# Side-chain replacements in a nanobody against an ArnR1-like protein

The target is an ArnR1-like winged helix-turn-helix domain-containing protein from unclassified Thermoplasmata.

Target sequence: MIFGNKRSESEILLQILFTAEKDVKKTQLLHKSNISYTHFIKYFNFLLEKKLIEIKNENQLGTVYHITDKGKNILKDINKLLNQIN

Starting nanobody, numbered sequentially along the chain: QLQLVESGGGLVQAGGSLRLSCTASGFTLDMGWFRQGPGKEREFVASIERNEGTTYYADSVKGRFTISRDNAKNTLYLQMNSLKSEDTAVYYCAAIARDSGGTPMATVYWGKGTRVTVSS

Structure prediction before any mutation:
């Protein structure tokens, strides 16, 4: 649920987007999000589907992801909104 | 565009087993299974990475379900053992793949689903 003592969905999405400002593997995004894979994967799929993150590279060592320009603009807008409400 | 076709669903008695398959029409990166039960939101079941083969499972299926893939056949599998009535759902195959329409970007592709009904 969104309010109270738990992180909101927007805070989780912001953390993932912030982490993706560097070239990162999915496991690094998972680790930094500090939530279970079951919860993480819905946010991760959402970010891919909305083109907020993209595949930078793929090889035998894994797939590397990175924030898109669209994602950077969303990150900026969400950060501004969160600062305004607290 | 990448197409994902699931098969292997059906009616099975509790305690029984089923094996789901999902064939992709092209190259995929990570693949996984999701399910949607009656009156519920779609939920994660299992996933497997392409090259490293790392697997993840929802707590509710650990020890009972096994995900695997055959990259040469572009096919994903879900072996479901010790089935319970709570496993009744439409099971969807999902895959990460690059958009073939000339963009370097990737997205998540979804199959149409295969129905699994577990009777008590």
């Amino acid at each position: 649920m969104i309010f109270g003592n738990k992180r909101s969905e927007s805070e989780i999405l912001l953390q993932i987007l912030f982490t993706a400002e560097k070239d990162v593997k999915k496991t690094q995004l998972l680790h930094k999000s500090n939530i279970s894979y079951t919860h993480f994967i819905k946010y991760f799929n959402f970010l891919l589907e909305k083109k907020l993150i993209e595949i930078k590279n793929e090889n035998q060592l894994g797939t590397v992801y990175h924030i898109t320009d669209k994602g950077k603009n969303i990150l900026k807008d969400i950060n501004k909104l969160l600062n305004q409400i607290n | 565009q990448l197409q994902l076709v699931e098969s292997g669903g059906g009616l099975v008695q509790a305690g029984g087993s089923l094996r789901l398959s999902c064939t992709a029409s092209g190259f995929t990166l990570d693949m996984g299974w999701f399910r949607q039960g009656p009156g519920k939101e779609r939920e994660f079941v299992a996933s497997i990475e392409r090259n490293e083969g790392t697997t993840y499972y929802a707590d509710s299926v650990k020890g009972r379900f096994t995900i695997s893939r055959d990259n040469a056949k572009n096919t994903l599998y879900l072996q479901m053992n010790s089935l319970k009535s709570e496993d009744t759902a439409v099971y969807y195959c999902a895959a990460i793949a690059r958009d073939s329409g000339g963009t370097p970007m990737a997205t998540v592709y979804w199959g149409k689903g295969t129905r699994v009904t577990v009777s008590s």

Every structure and effect described here is a computed prediction, unverified by measurement.

## 1. Position 108

Should we worry that phenylalanine in place of Val108 might wreck binding? Yes, binding is predicted to worsen. The binder's valine rests against target helix residues Asn45, Leu48 and Glu49, whereas the mutant cannot be placed reliably. The ring may be too bulky, and the starting design remains the current lead.

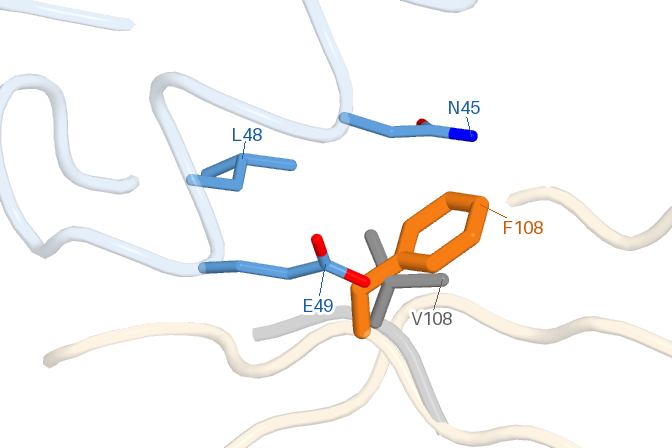
Phenylalanine (orange) in place of Val108 (gray), overlaid on the earlier pose, with target Asn45, Leu48 and Glu49 (blue). These views use one predicted model apiece and draw its polar contacts as dashes; the discussion ignores those that don't recur across predictions.

## 2. Position 29

With proline in place of Leu29, is binding increased, decreased or unchanged? Decreased, the prediction says. Leucine lies against the target's Ile55 and Glu58, and with proline no convincing complex emerges. Proline could both shorten the side chain's reach and distort the backbone.

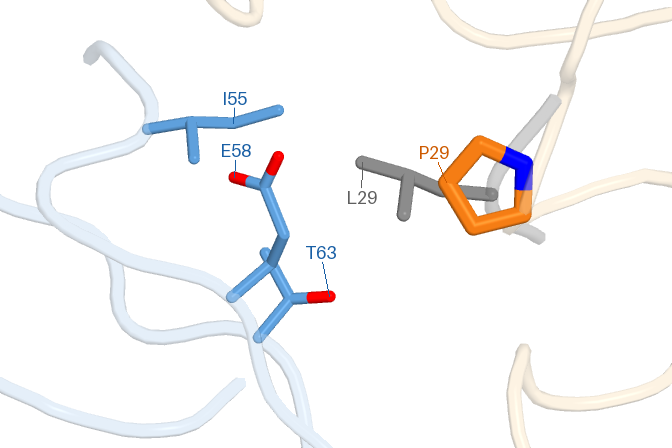
Proline in place of Leu29, on the earlier pose, with target Ile55, Glu58 and Thr63.

## 3. Position 98

What does tyrosine in place of Arg98 do to binding strength? Predicted strength falls. Arginine forms a salt bridge with the target's Glu58, which neutral tyrosine cannot reproduce. That may be the cause, though the mutant's placement is uncertain.

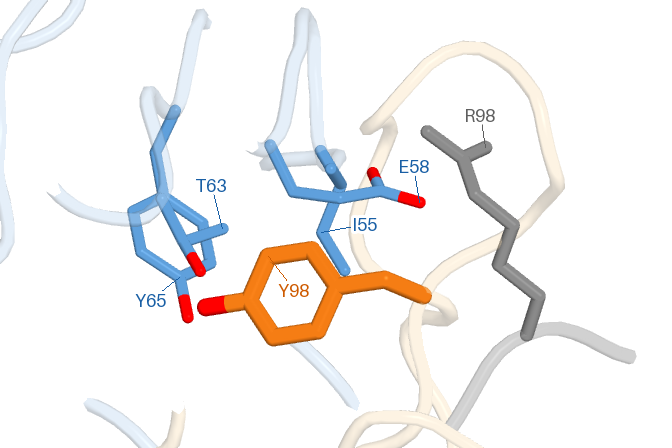
Tyrosine in place of Arg98, on the earlier pose, with target Ile55, Glu58, Thr63 and Tyr65.

## 4. Position 104

Is glycine in place of Pro104 cause for concern? No, it is expected to enhance binding, and this mutant becomes the current lead. Neither residue touches the target consistently, so contacts do not explain the gain. Perhaps glycine lets the loop take a shape that proline forbids.

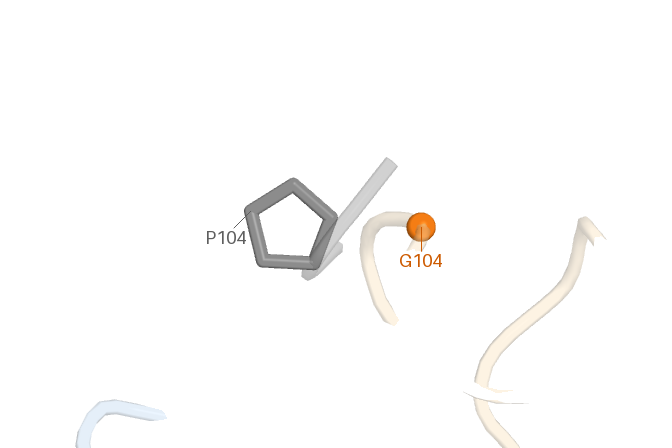
Glycine in place of Pro104, with no target residue near enough to draw.

## 5. Position 103

Does serine in place of Thr103 raise binding, lower it or leave it alone? Computed binding stays about the same. Neither side chain keeps a lasting hold on the target, so threonine's extra methyl group seems to matter little. The current lead keeps threonine.

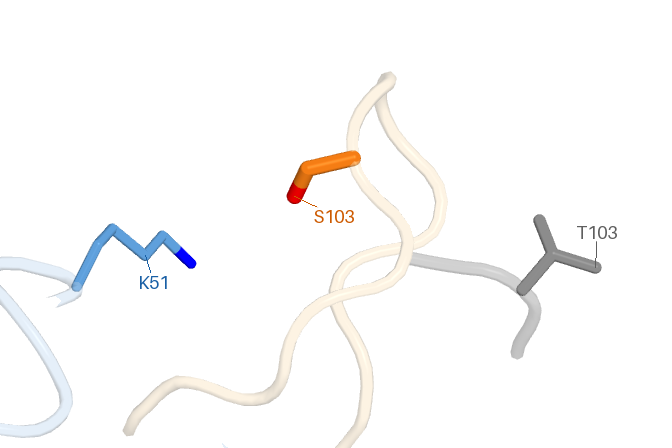
Serine in place of Thr103, with the old binder laid onto the new pose, near target Lys51.

## 6. Position 98

How does isoleucine in place of Arg98 affect binding strength? It is predicted to drop sharply. Isoleucine cannot form arginine's salt bridge to the target's Glu58, and the mutant finds no dependable orientation. With both an aromatic and a branched replacement faring worse, arginine's charge or flexible reach appears useful.

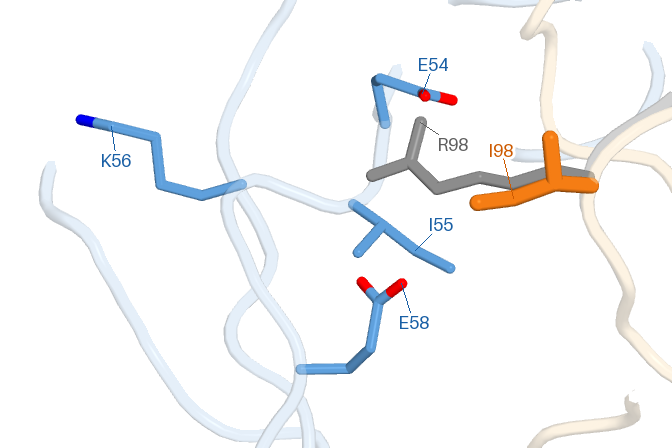
Isoleucine in place of Arg98, on the earlier pose, with target Glu54, Ile55, Lys56 and Glu58.

## 7. Position 108

Might lysine in place of Val108 spoil binding? Yes, predicted binding is much worse, with no trustworthy bound arrangement. Lysine could in principle pair with the target's Glu49, but valine also meets Asn45 and Leu48 on that helix. A long, charged chain probably suits this space poorly.

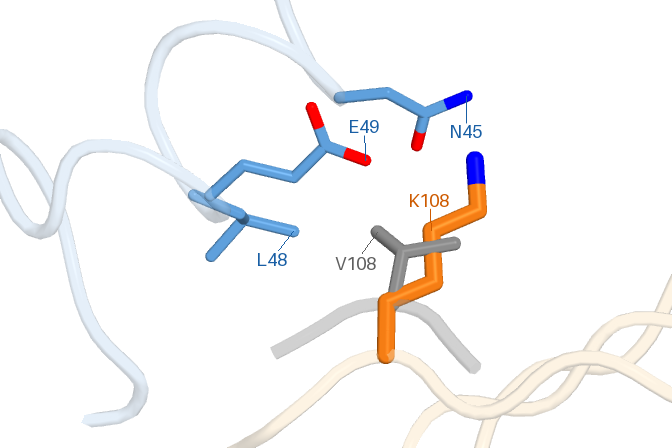
Lysine in place of Val108, with target Asn45, Leu48 and Glu49.

## 8. Position 107

Would you call binding increased, decreased or unchanged with valine in place of Thr107? Greatly decreased, by prediction. Threonine only grazes the target's Leu48, Glu49 and Lys51, yet exchanging its hydroxyl for a methyl leaves the complex unresolved. Such faint contacts do not explain so large a loss.

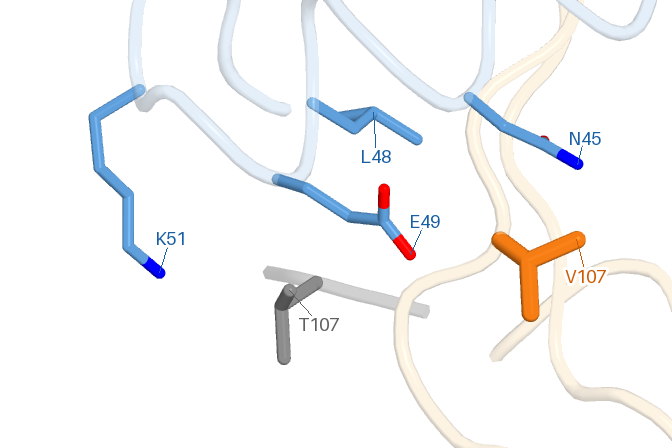
Valine in place of Thr107, on the earlier pose, with target Asn45, Leu48, Glu49 and Lys51.

## 9. Position 29

What is the impact of alanine in place of Leu29? Modelled binding strength falls steeply, and the binder's position becomes doubtful. Alanine is probably too short to cover the target's Ile55 and Glu58 as leucine does. Together with proline's result, this suggests that nonpolar bulk matters here.

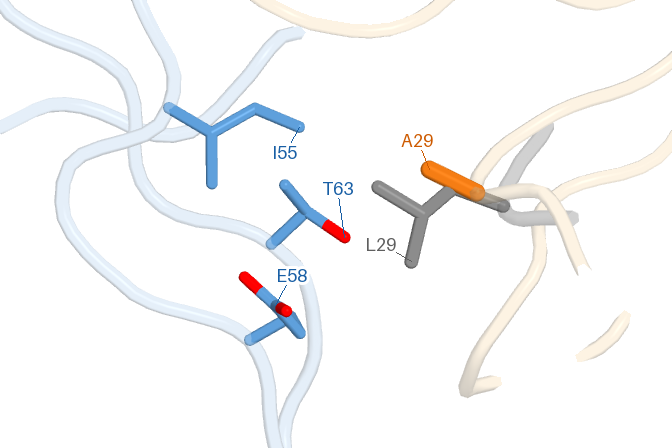
Alanine in place of Leu29, on the earlier pose, with target Ile55, Glu58 and Thr63.

## 10. Position 105

Should serine in place of Met105 make us nervous? No, binding is predicted to improve greatly. Methionine leans on the target's Lys51 and Glu54, whereas serine hydrogen-bonds to Lys51. The binder's Gly104 also gains a backbone-to-backbone hydrogen bond with target Ile55, so the smaller side chain may let the loop settle against that strand.

In exchange, the binder's Val108 leaves target Leu48, and its Trp110 loses a hydrogen bond to target Glu49. The current lead now carries both Gly104 and Ser105.

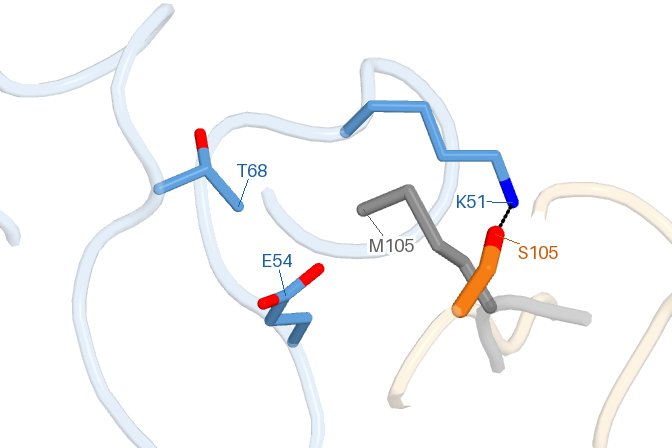
Serine in place of Met105, with target Lys51, Glu54 and Thr68.

## 11. Position 106

Is binding stronger, weaker or the same with methionine in place of Ala106? Far weaker, as computed. Alanine nestles against the target's Ile55 while its backbone hydrogen-bonds to target Lys51. The mutant has no well-defined fit, possibly because this close approach leaves little room for methionine.

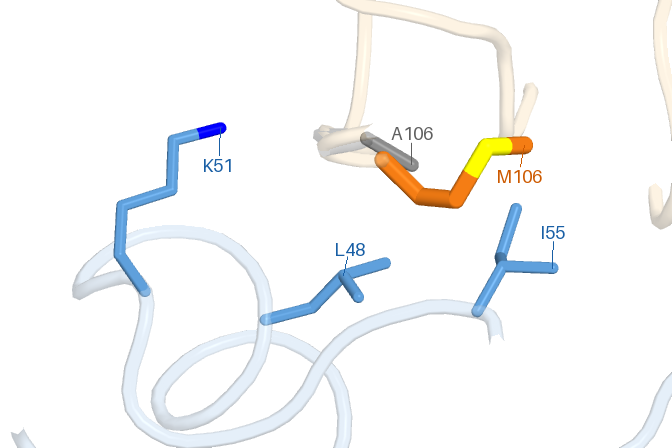
Methionine in place of Ala106, on the earlier pose, with target Leu48, Lys51 and Ile55.

## 12. Position 52

What happens to binding strength with histidine in place of Glu52? It is expected to fall substantially. Glutamate makes a salt bridge with the target's Lys25 and touches its loop residues Leu61 and Gly62. Mostly neutral histidine cannot supply that negative charge, which may be why no reliable complex appears.

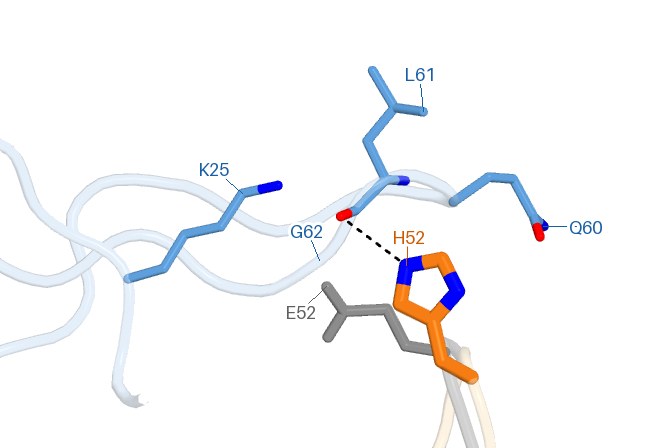
Histidine in place of Glu52, with target Lys25, Gln60, Leu61 and Gly62.

## 13. Position 108

Need we worry about arginine in place of Val108? Yes, modelled binding suffers badly. In the current lead, valine sits against the target's Asn45 and Glu49; with arginine, the binding geometry is unclear. Phenylalanine, lysine and arginine are all larger than valine, which points to a size limit.

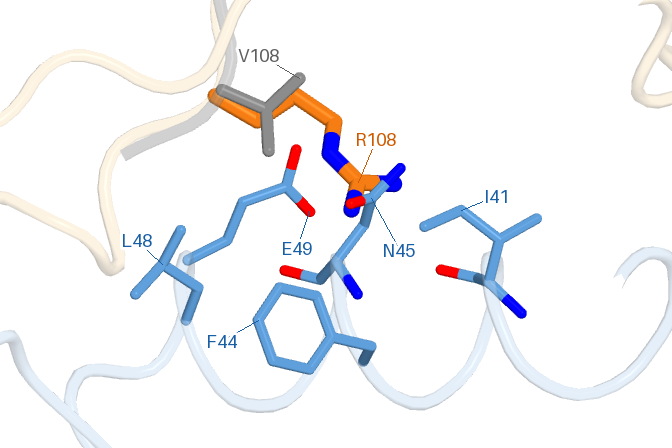
Arginine in place of Val108, on the earlier pose, with target Ile41, Phe44, Asn45, Leu48 and Glu49.

## 14. Position 56

Does arginine in place of Tyr56 increase, decrease or preserve binding? A large decrease is predicted. Tyrosine contacts the target's Leu30 and Tyr37, while arginine keeps only Tyr37. The binder shifts, parting its Glu52 from target Leu61 and breaking its Gly104 hydrogen bond to target Ile55. An aromatic ring probably suits this largely nonpolar patch better.

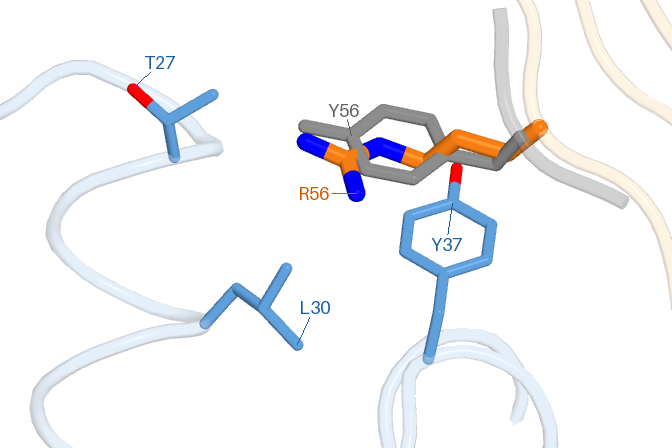
Arginine in place of Tyr56, with target Thr27, Leu30 and Tyr37.

## 15. Position 96

How does binding strength respond to methionine in place of Ile96? Computed strength declines steeply. Isoleucine fits against the target's Phe44 and Leu48; methionine keeps Leu48 but trades Phe44 for Tyr65, and the binder moves.

Its Arg98 gains packing against target Glu58, but its Glu52 loses target Leu61 and the Lys25 salt bridge, and its Tyr56 loses target Leu30. Both residues at position 96 are nonpolar, so shape seems to be what counts.

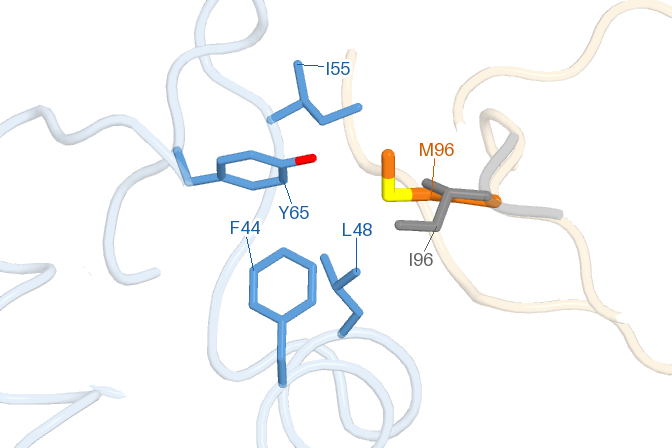
Methionine in place of Ile96, with target Phe44, Leu48, Ile55 and Tyr65.

## 16. Position 51

Could serine in place of Asn51 harm binding? Yes, it is predicted to become much weaker. Serine keeps the hydrogen bond to the backbone of target Asn59 but loses contact with neighbouring Gln60. The binder's Trp110 regains its hydrogen bond to target Glu49, while its Glu52 leaves target Leu61 and its Gly104 loses the bond to target Ile55. Asparagine's greater reach may help seat the binder.

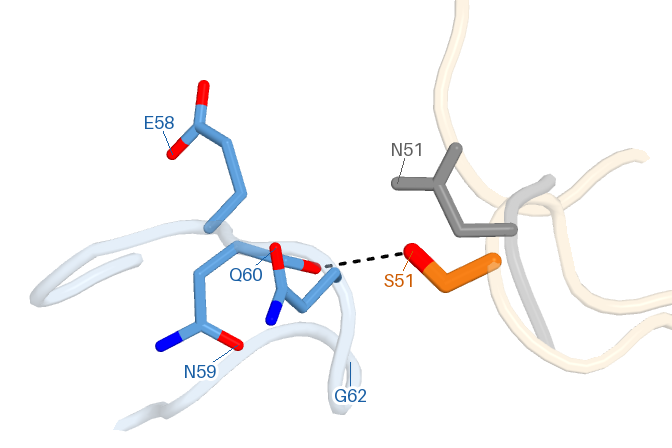
Serine in place of Asn51, with target Glu58, Asn59, Gln60 and Gly62.

## What does this target want from a binder?

The best design, predicted to bind far better than the start, has glycine in place of Pro104 and serine in place of Met105: QLQLVESGGGLVQAGGSLRLSCTASGFTLDMGWFRQGPGKEREFVASIERNEGTTYYADSVKGRFTISRDNAKNTLYLQMNSLKSEDTAVYYCAAIARDSGGTGSATVYWGKGTRVTVSS

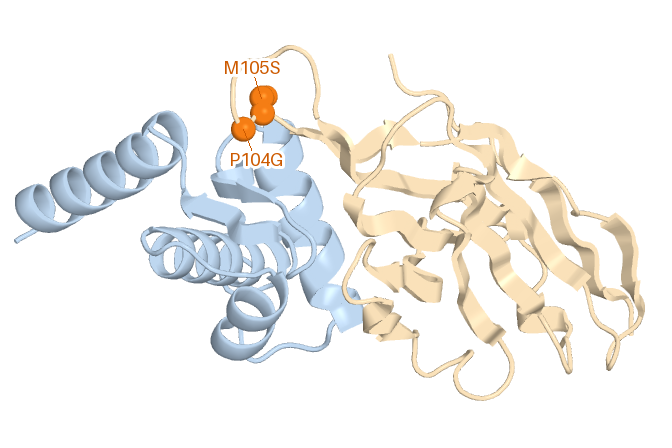
The final complex, with the target pale blue, the binder pale orange and side chains that differ from the start as orange spheres.

The predictions favor well-fitted, largely nonpolar binder side chains: Leu29 against target Ile55 and Glu58, Tyr56 against target Leu30 and Tyr37, Ile96 against target Phe44 and Leu48, and compact Val108 against target Asn45 and Glu49. Beside the target's Lys51 and Ile55, they favor the binder's small Gly104, Ser105 and Ala106, all making hydrogen bonds.

Among polar binder residues, they favor Asn51 at target Asn59 and Gln60, and negative Glu52 opposite target Lys25. Arginine is preferred at position 98, although it finally rests against target Ile55, so its earlier salt bridge may not be the whole reason.

Other binder residues sit at the interface but go untested: Phe34, Phe44 and Ser47 meet the target helix bearing Tyr37 and Ile41, while Asp30 and Asp99 pair with target Lys26 and Lys51, respectively.

The predictions argue against enlarging binder positions 106 or 108, shortening 29 or 51, and removing the charge at 52 or 98. They also disfavor arginine at 56, and even the seemingly conservative methionine at 96 and valine at 107.